# A minibinder against 5-hydroxyisourate hydrolase

The target was 5-hydroxyisourate hydrolase from Ridgeia piscesae, and the binder was a miniprotein of 80 residues. All structures and binding effects described here were computed, and none was measured in a laboratory.

Target sequence: MANADRLRLLKGHLQTQPTMASGSPLTTHVLDTAQGHPAQNLPITLFRQTAPAQWQQLSSGTTNADGRCPNIISRSEFVNGRYKLTFDTGAYFRQNNQAGFYPYVDVVFEISDPGVHYHVPLLLSPFGYSTYRGS

Starting design: DNSYYEFLFRAKIDGDRYLVVVEIYGDRISAYVAPAFRFDDEAELADGDVSPLYSDVPEDEDFDLDALKRYARDAVRAAR

The predicted pose of the binder on its target:
Amino acid sequence: MANADRLRLLKGHLQTQPTMASGSPLTTHVLDTAQGHPAQNLPITLFRQTAPAQWQQLSSGTTNADGRCPNIISRSEFVNGRYKLTFDTGAYFRQNNQAGFYPYVDVVFEISDPGVHYHVPLLLSPFGYSTYRGS
Amino acid sequence: DNSYYEFLFRAKIDGDRYLVVVEIYGDRISAYVAPAFRFDDEAELADGDVSPLYSDVPEDEDFDLDALKRYARDAVRAAR
């Protein structure tokens, strides 16, 4: 059986199965690339811009053992706009007794279709980070 | 369909360490490969191994884990 056929079967089952924490329009994931595991207990805050240089905090939380912060915003609250995720990487490095270069990391992004899912992760080490749009 | 699932794997391929994020969104599957400098929870993988670390699915029975591991391994090899 070809790999493409196996993947189609897997996707077909997904469309009929219940989903875990599904329906959140915005997700993130923090991975510690220096230690090769999720970054747990990293504080995250989500903002939406209301005016030039003005940000409204929408939610906050900490990453769980999987490095995720579920339910960071509901579908009803997720509208077009400019958003910022603030990752308190300094707190994370301190709890790990590390001297990291980044006291915090801000990732700013634009949403023009709030009806789809967006994934905005952070790949983090003490001396570098990257982000990408998943989904 | 707005279903979203994410799988995290550790992989060791030709001596190099990786974190591999496999994402499933609706009818699409993709992977993101990030180099890792070490694995700090002591169990070292044998070369060629892919080991699941975490997933957000309700039950593993809903997915073919061996197929996901192969997909992750293929993604690492393509990224190298």

The starting design met the target mainly through its strands and loops. On its first strand, Tyr4 and Glu6 lay near the target's His29, Arg68, His117 and His119. On its second, Glu23 and Tyr25 met the target's C-terminus. The binder loop from Phe37 to Asp40 made backbone hydrogen bonds with the target's Thr33 to Gly36. Each trial was compared with the parent, meaning the best design up to that point.

Trial 1. Phenylalanine in place of Tyr4, together with proline in place of Ser55, was predicted to be binding-neutral, and the parent was retained. On the first strand, Tyr4 had rested against the target's His117, His119 and Ser135; phenylalanine kept only His119. Loop residue Ser55 had grazed the target's Asp66, while proline found no lasting partner. The binder shifted, its Tyr54 leaving Asp66 and its Ile24 and Gly26 reaching the target's Lys11, so gains may have offset losses.

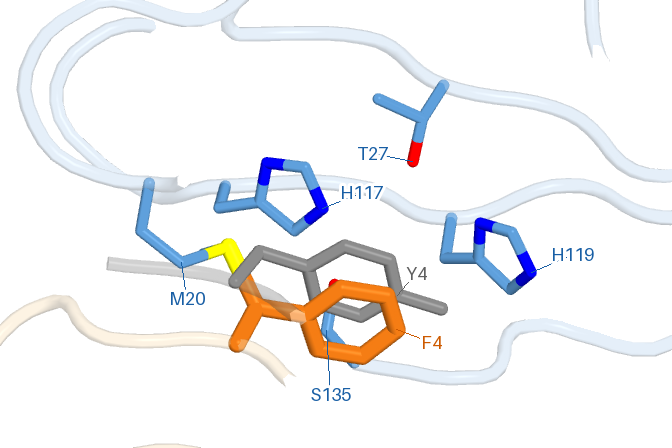
Phenylalanine in place of Tyr4 near the target's His117, His119 and Ser135, with the old side chain gray, the new one orange and target residues blue. These views use one predicted model apiece and draw its polar contacts as dashes; a bond that most other predictions lack is treated as absent in the text.

Trial 2. The binder with alanine in place of Val57 was predicted to underperform the parent and was set aside. This loop valine had only brushed the target's Met20, yet the variant could not be placed reliably on the target. So faint a contact does not explain the result.

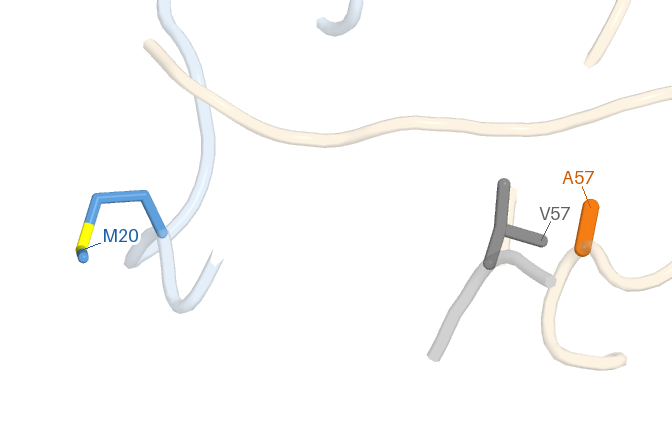
Alanine in place of Val57, with the target's Met20.

Trial 3. Modelling indicated that leucine in place of Arg38 left the interface about as strong as before, and the parent stayed. This loop arginine had lain against the target's Gln35 and made backbone hydrogen bonds with Ala34 and Gly36. Leucine merely skimmed Ala34. In a shifted pose, the binder's Tyr4 lost the target's His117 and His119, while its Val21 gained Leu123 and Tyr132 and its Tyr32 bonded to the backbone of Thr131. One set of contacts appears to have been traded for another.

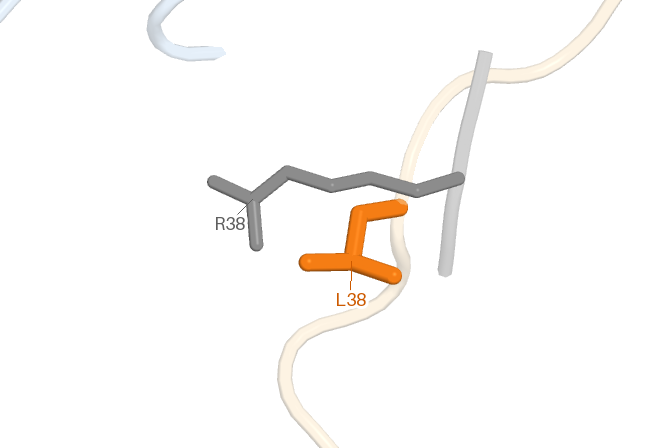
Leucine in place of Arg38, with the old binder laid onto the new pose and no target residue near enough to draw.

Trial 4. Predicted binding with tyrosine in place of Ser55 and glutamine in place of Asp62 worsened, and neither was kept. Both sat in a loop, the serine just reaching the target's Asp66 and the aspartate lying against Gln17. The variant had no dependable pose, and the effects of the added ring and the lost charge could not be separated.

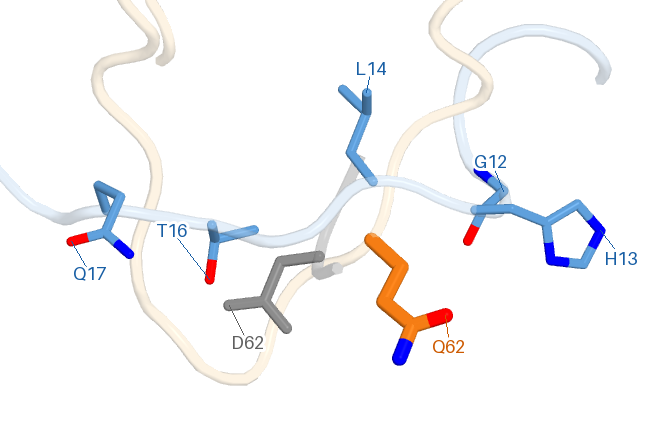
Glutamine in place of Asp62, with the target's Gly12, His13, Leu14, Thr16 and Gln17.

Trial 5. Glycine in place of Glu6 was a predicted loss for binding and was dropped. From the first strand, the glutamate had hydrogen-bonded to the target's His29 and His119 and formed a salt bridge with Arg68. Glycine has no side chain to make these bonds and also tends to loosen a strand. Either could explain why the variant's placement was uncertain.

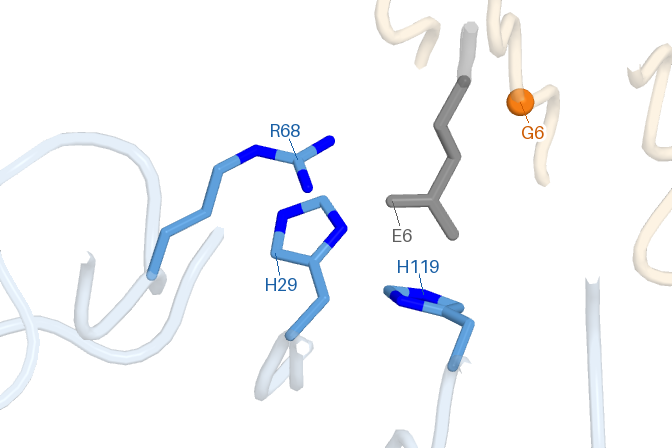
Glycine in place of Glu6, with the target's His29, Arg68 and His119.

Trial 6. The binder with histidine in place of Tyr32 and lysine in place of Arg38 was predicted to outbind the parent, and it became the new parent. On the third strand, Tyr32 had touched the target's Leu123 and Tyr132; in a shifted pose, the smaller histidine kept only Tyr132. Lysine preserved the loop's backbone bonds to the target's Ala34 and Gly36 and added a hydrogen bond to Gln35. That bond may have helped, but neither mutation was tried alone.

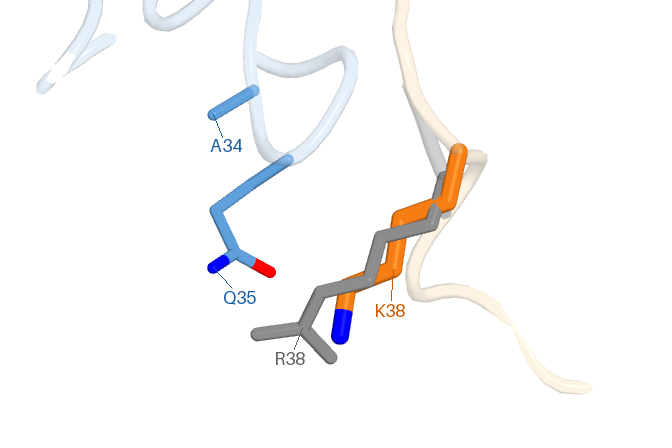
Lysine in place of Arg38, with the target's Ala34 and Gln35.

Trial 7. According to the model, phenylalanine in place of Tyr4, this time alone, weakened the interface, and tyrosine was retained. The ring still lay against the target's His117, His119 and Ser135, but its neighbours rearranged. The binder's Glu23 exchanged a hydrogen bond to the backbone of Ser135 for one to the target's Tyr132, and its Leu19 left the target's Leu31. The tyrosine hydroxyl may have helped seat this region, although its removal had been tolerated in trial 1, with a second mutation and another parent.

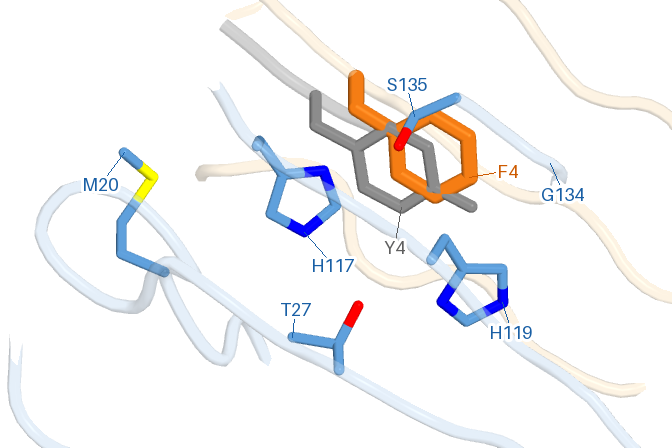
Phenylalanine in place of Tyr4, with the target's Met20, Thr27, His117, His119, Gly134 and Ser135.

Trial 8. Predicted binding with glutamate in place of Tyr54 improved, and the mutation was carried forward. In the parent, this loop tyrosine had hydrogen-bonded to the target's His29 and also leaned on Pro38, Asp66 and Arg68. Glutamate gave up those contacts for a salt bridge with Arg68, despite the like charge of Asp66 nearby. As the pose shifted, the binder's Glu6 gained a backbone hydrogen bond to Arg68. Engaging that arginine more fully plausibly outweighed the loss of the ring.

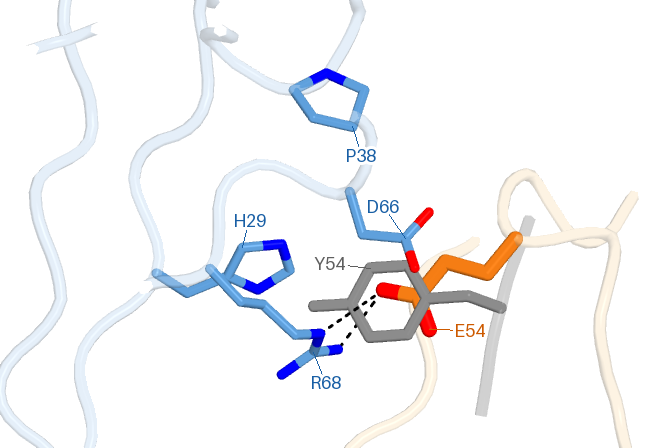
Glutamate in place of Tyr54, with the target's His29, Pro38, Asp66 and Arg68.

Trial 9. Phenylalanine in place of Glu23 was a large predicted loss for binding and was rejected. On the second strand, the glutamate had lain against the target's Gly134 and hydrogen-bonded to the backbone of Ser135. No credible pose emerged for the variant. A bulky nonpolar ring cannot supply that bond and probably fitted poorly against the polar end of the target chain.

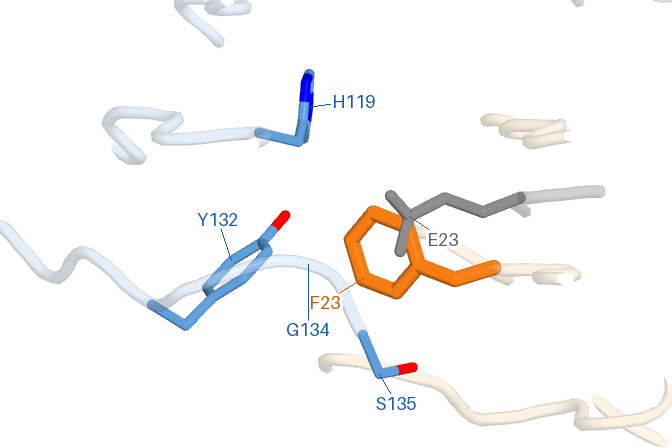
Phenylalanine in place of Glu23, with the target's His119, Tyr132, Gly134 and Ser135.

Trial 10. The binder with methionine in place of Arg10 and histidine in place of Arg28 was predicted to fall far short of the parent, and both were discarded. Arg10, on the first strand, had hydrogen-bonded to the backbone of the target's Gly36, while Arg28, on the third, had scarcely reached Ser135. The variant could not be positioned with confidence. Methionine cannot replace arginine as a hydrogen-bond donor, but the loss could not be assigned to either mutation.

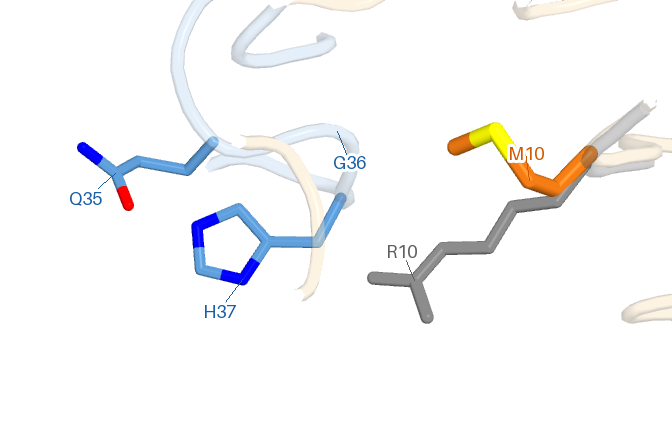
Methionine in place of Arg10, with the variant laid onto the earlier design's pose beside the target's Gln35, Gly36 and His37.

Trial 11. In the model, isoleucine in place of Ala36 greatly weakened the interface, so alanine stayed. It made only glancing contact with the target's Thr33 and Gly36, but directly preceded the stretch of binder loop that bonded to the target's backbone. The variant had no well-defined pose, perhaps because a larger side chain hindered that close approach.

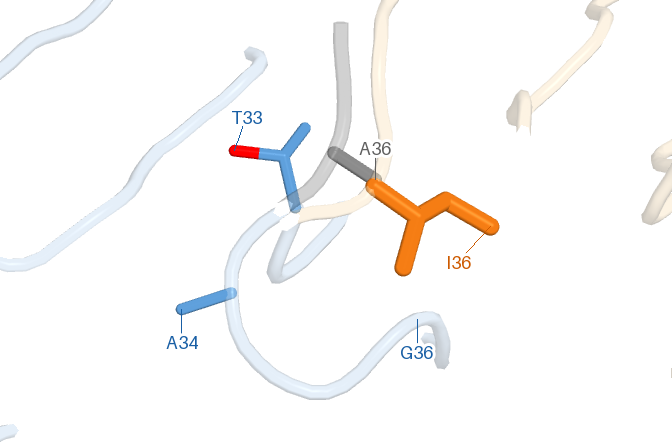
Isoleucine in place of Ala36, with the target's Thr33, Ala34 and Gly36.

Trial 12. Predicted binding with arginine in place of Glu6 worsened sharply, and the parent was unchanged. The glutamate had bonded to the target's His29, His119 and Arg68, whereas the variant found no reliable placement. As with glycine, the carboxylate was gone, and here a positive charge would also have faced the target's arginine.

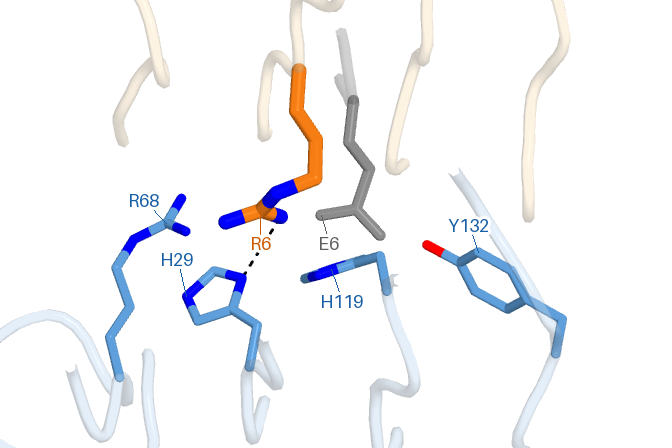
Arginine in place of Glu6, with the target's His29, Arg68, His119 and Tyr132.

Trial 13. Arginine in place of Glu61 was a predicted gain for binding and passed into the parent. This loop glutamate had lightly touched the target's Leu10, and arginine made no persistent target contact. The pose shifted, and the binder's Tyr4 gained a hydrogen bond to the target's His119. Any benefit was presumably indirect, since the contacts at position 61 do not account for it.

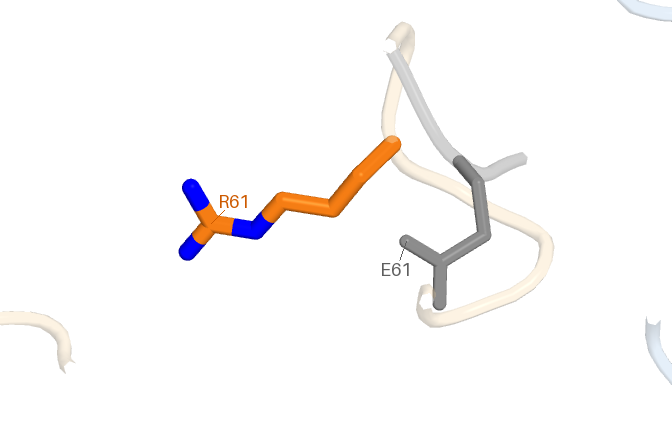
Arginine in place of Glu61, with the old binder laid onto the new pose and no target residue close enough to show.

Trial 14. The binder with methionine in place of Phe37 was expected to outbind the parent and replaced it. Both loop residues lay against the target's Ala34 and made a backbone hydrogen bond with Thr33. The differences lay elsewhere: the binder's Asp1 formed a salt bridge with the target's Lys11, its Lys38 regained a hydrogen bond to Gln35, and its Glu54 reached Met20. The slimmer, more flexible methionine may have let the binder settle more closely.

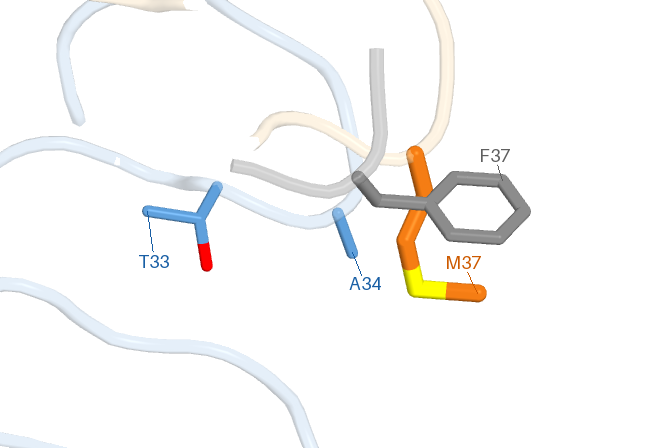
Methionine in place of Phe37, with the target's Thr33 and Ala34.

Trial 15. Calculation indicated that aspartate in place of Tyr25 severely weakened the interface, and it was not adopted. From the second strand, tyrosine had covered the target's His117 and Ser135 and hydrogen-bonded to the His117 backbone. Aspartate kept only the Ser135 contact. The binder's Tyr4 also lost its bonds to the target's Ser22 and His119, and gains at the target's Gln35 and Gly36 evidently did not compensate. The short acid seems to have lacked the reach and surface of the ring.

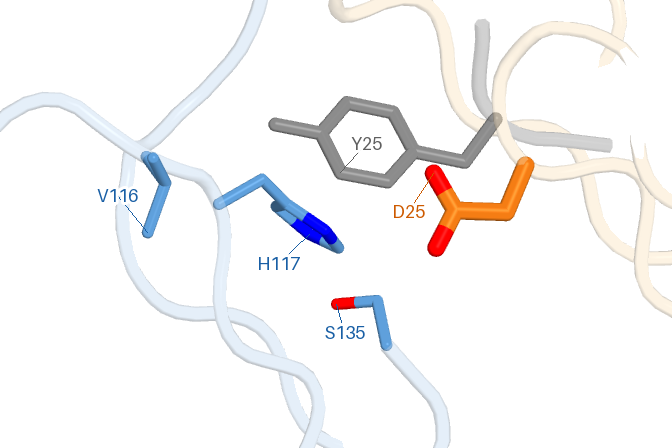
Aspartate in place of Tyr25, with the target's Val116, His117 and Ser135.

Trial 16. Predicted binding with histidine in place of Ala36 worsened greatly, and alanine was again retained. Its light contact with the target's Thr33 and Gly36 gave way to an unresolved pose. Histidine and isoleucine differ in polarity but are both much larger than alanine, which suggests that space was limiting in this loop.

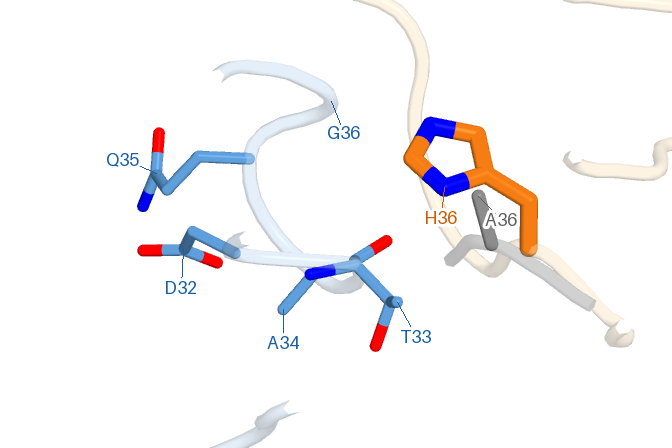
Histidine in place of Ala36, with the target's Asp32 through Gly36.

Trial 17. Isoleucine in place of Glu6 was a heavy predicted loss for binding and was not kept. Isoleucine still lay against the target's His29 and His119 and preserved the backbone bond to Arg68, but the histidine hydrogen bonds and the salt bridge vanished. The binder's Asp1 also lost the target's Lys11, and its Tyr4 lost Ser22 and Ser135. Since isoleucine suits a strand well, the missing carboxylate was the likelier cause.

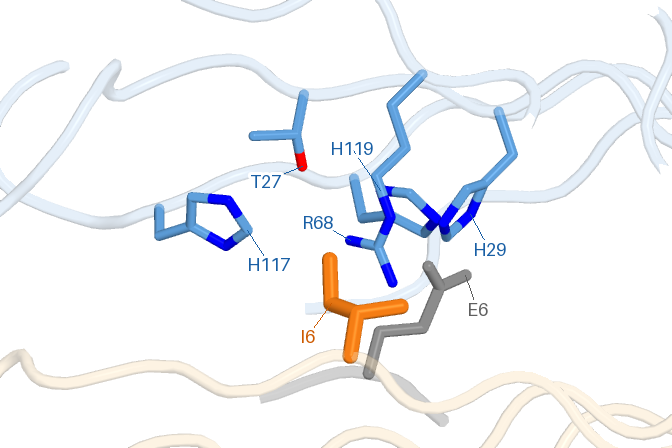
Isoleucine in place of Glu6, with the target's Thr27, His29, Arg68, His117 and His119.

Trial 18. The binder with phenylalanine in place of Tyr5 and lysine in place of Glu6 was predicted to underperform the parent by a wide margin and was set aside. Tyr5 had rested on the target's Pro18 and Ala21, next to the glutamate's bonds with His29, His119 and Arg68. No trustworthy pose was obtained. Losing the glutamate could suffice as an explanation, given the earlier trials, but the effect of phenylalanine remained unknown.

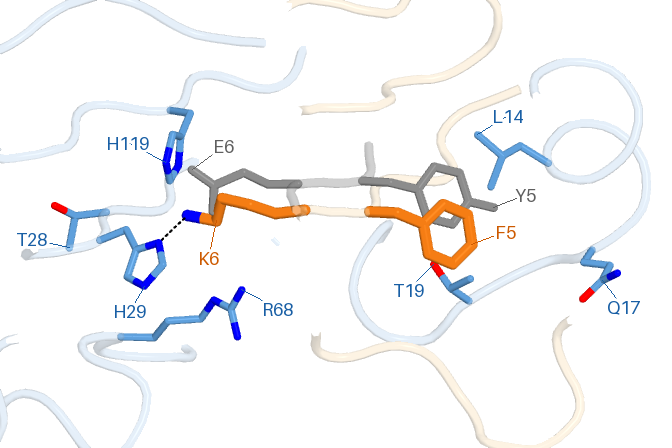
Lysine in place of Glu6 and phenylalanine in place of Tyr5, with target residues including Thr19, His29, Arg68 and His119.

The best design overall came from trial 14. It carried histidine in place of Tyr32, methionine in place of Phe37, lysine in place of Arg38, glutamate in place of Tyr54 and arginine in place of Glu61. Its interface was modelled with confidence, and it was predicted to bind far better than the starting design.

Final design: DNSYYEFLFRAKIDGDRYLVVVEIYGDRISAHVAPAMKFDDEAELADGDVSPLESDVPEDRDFDLDALKRYARDAVRAAR

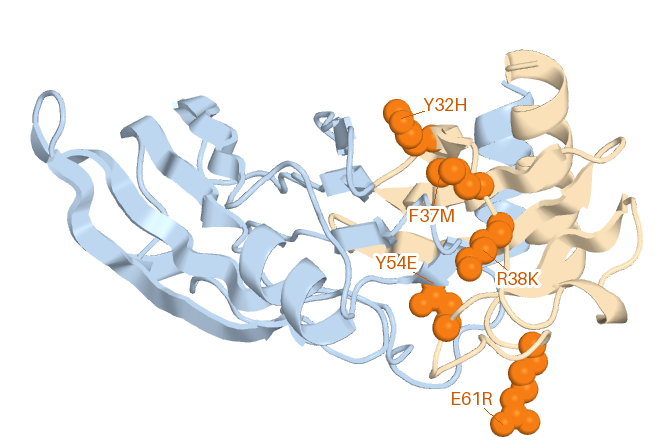
The whole final complex, with the target pale blue, the binder pale orange and the side chains that differ from the start as orange spheres.

For this target, the predictions most consistently favored glutamate at binder position 6, facing the target's His29, His119 and Arg68, and they also favored a second glutamate at position 54 to pair with Arg68. Around the target's His117, His119 and C-terminus, they favored tyrosines at binder positions 4 and 25, offering both a ring and a hydroxyl, and a hydrogen-bonding glutamate at 23. Along the target's Thr33 to Gly36, they favored a backbone-bonded binder loop with a small residue at 36 and flexible methionine at 37. Lysine at 38 was favored only in combination with histidine at 32, and arginine at 61 for no evident direct reason. The changes they disfavored most were a nonpolar or positive side chain at 6, a nonpolar ring at 23, a short acid at 25, bulk at 36, and the joint replacement of the binder's Arg10 and Arg28.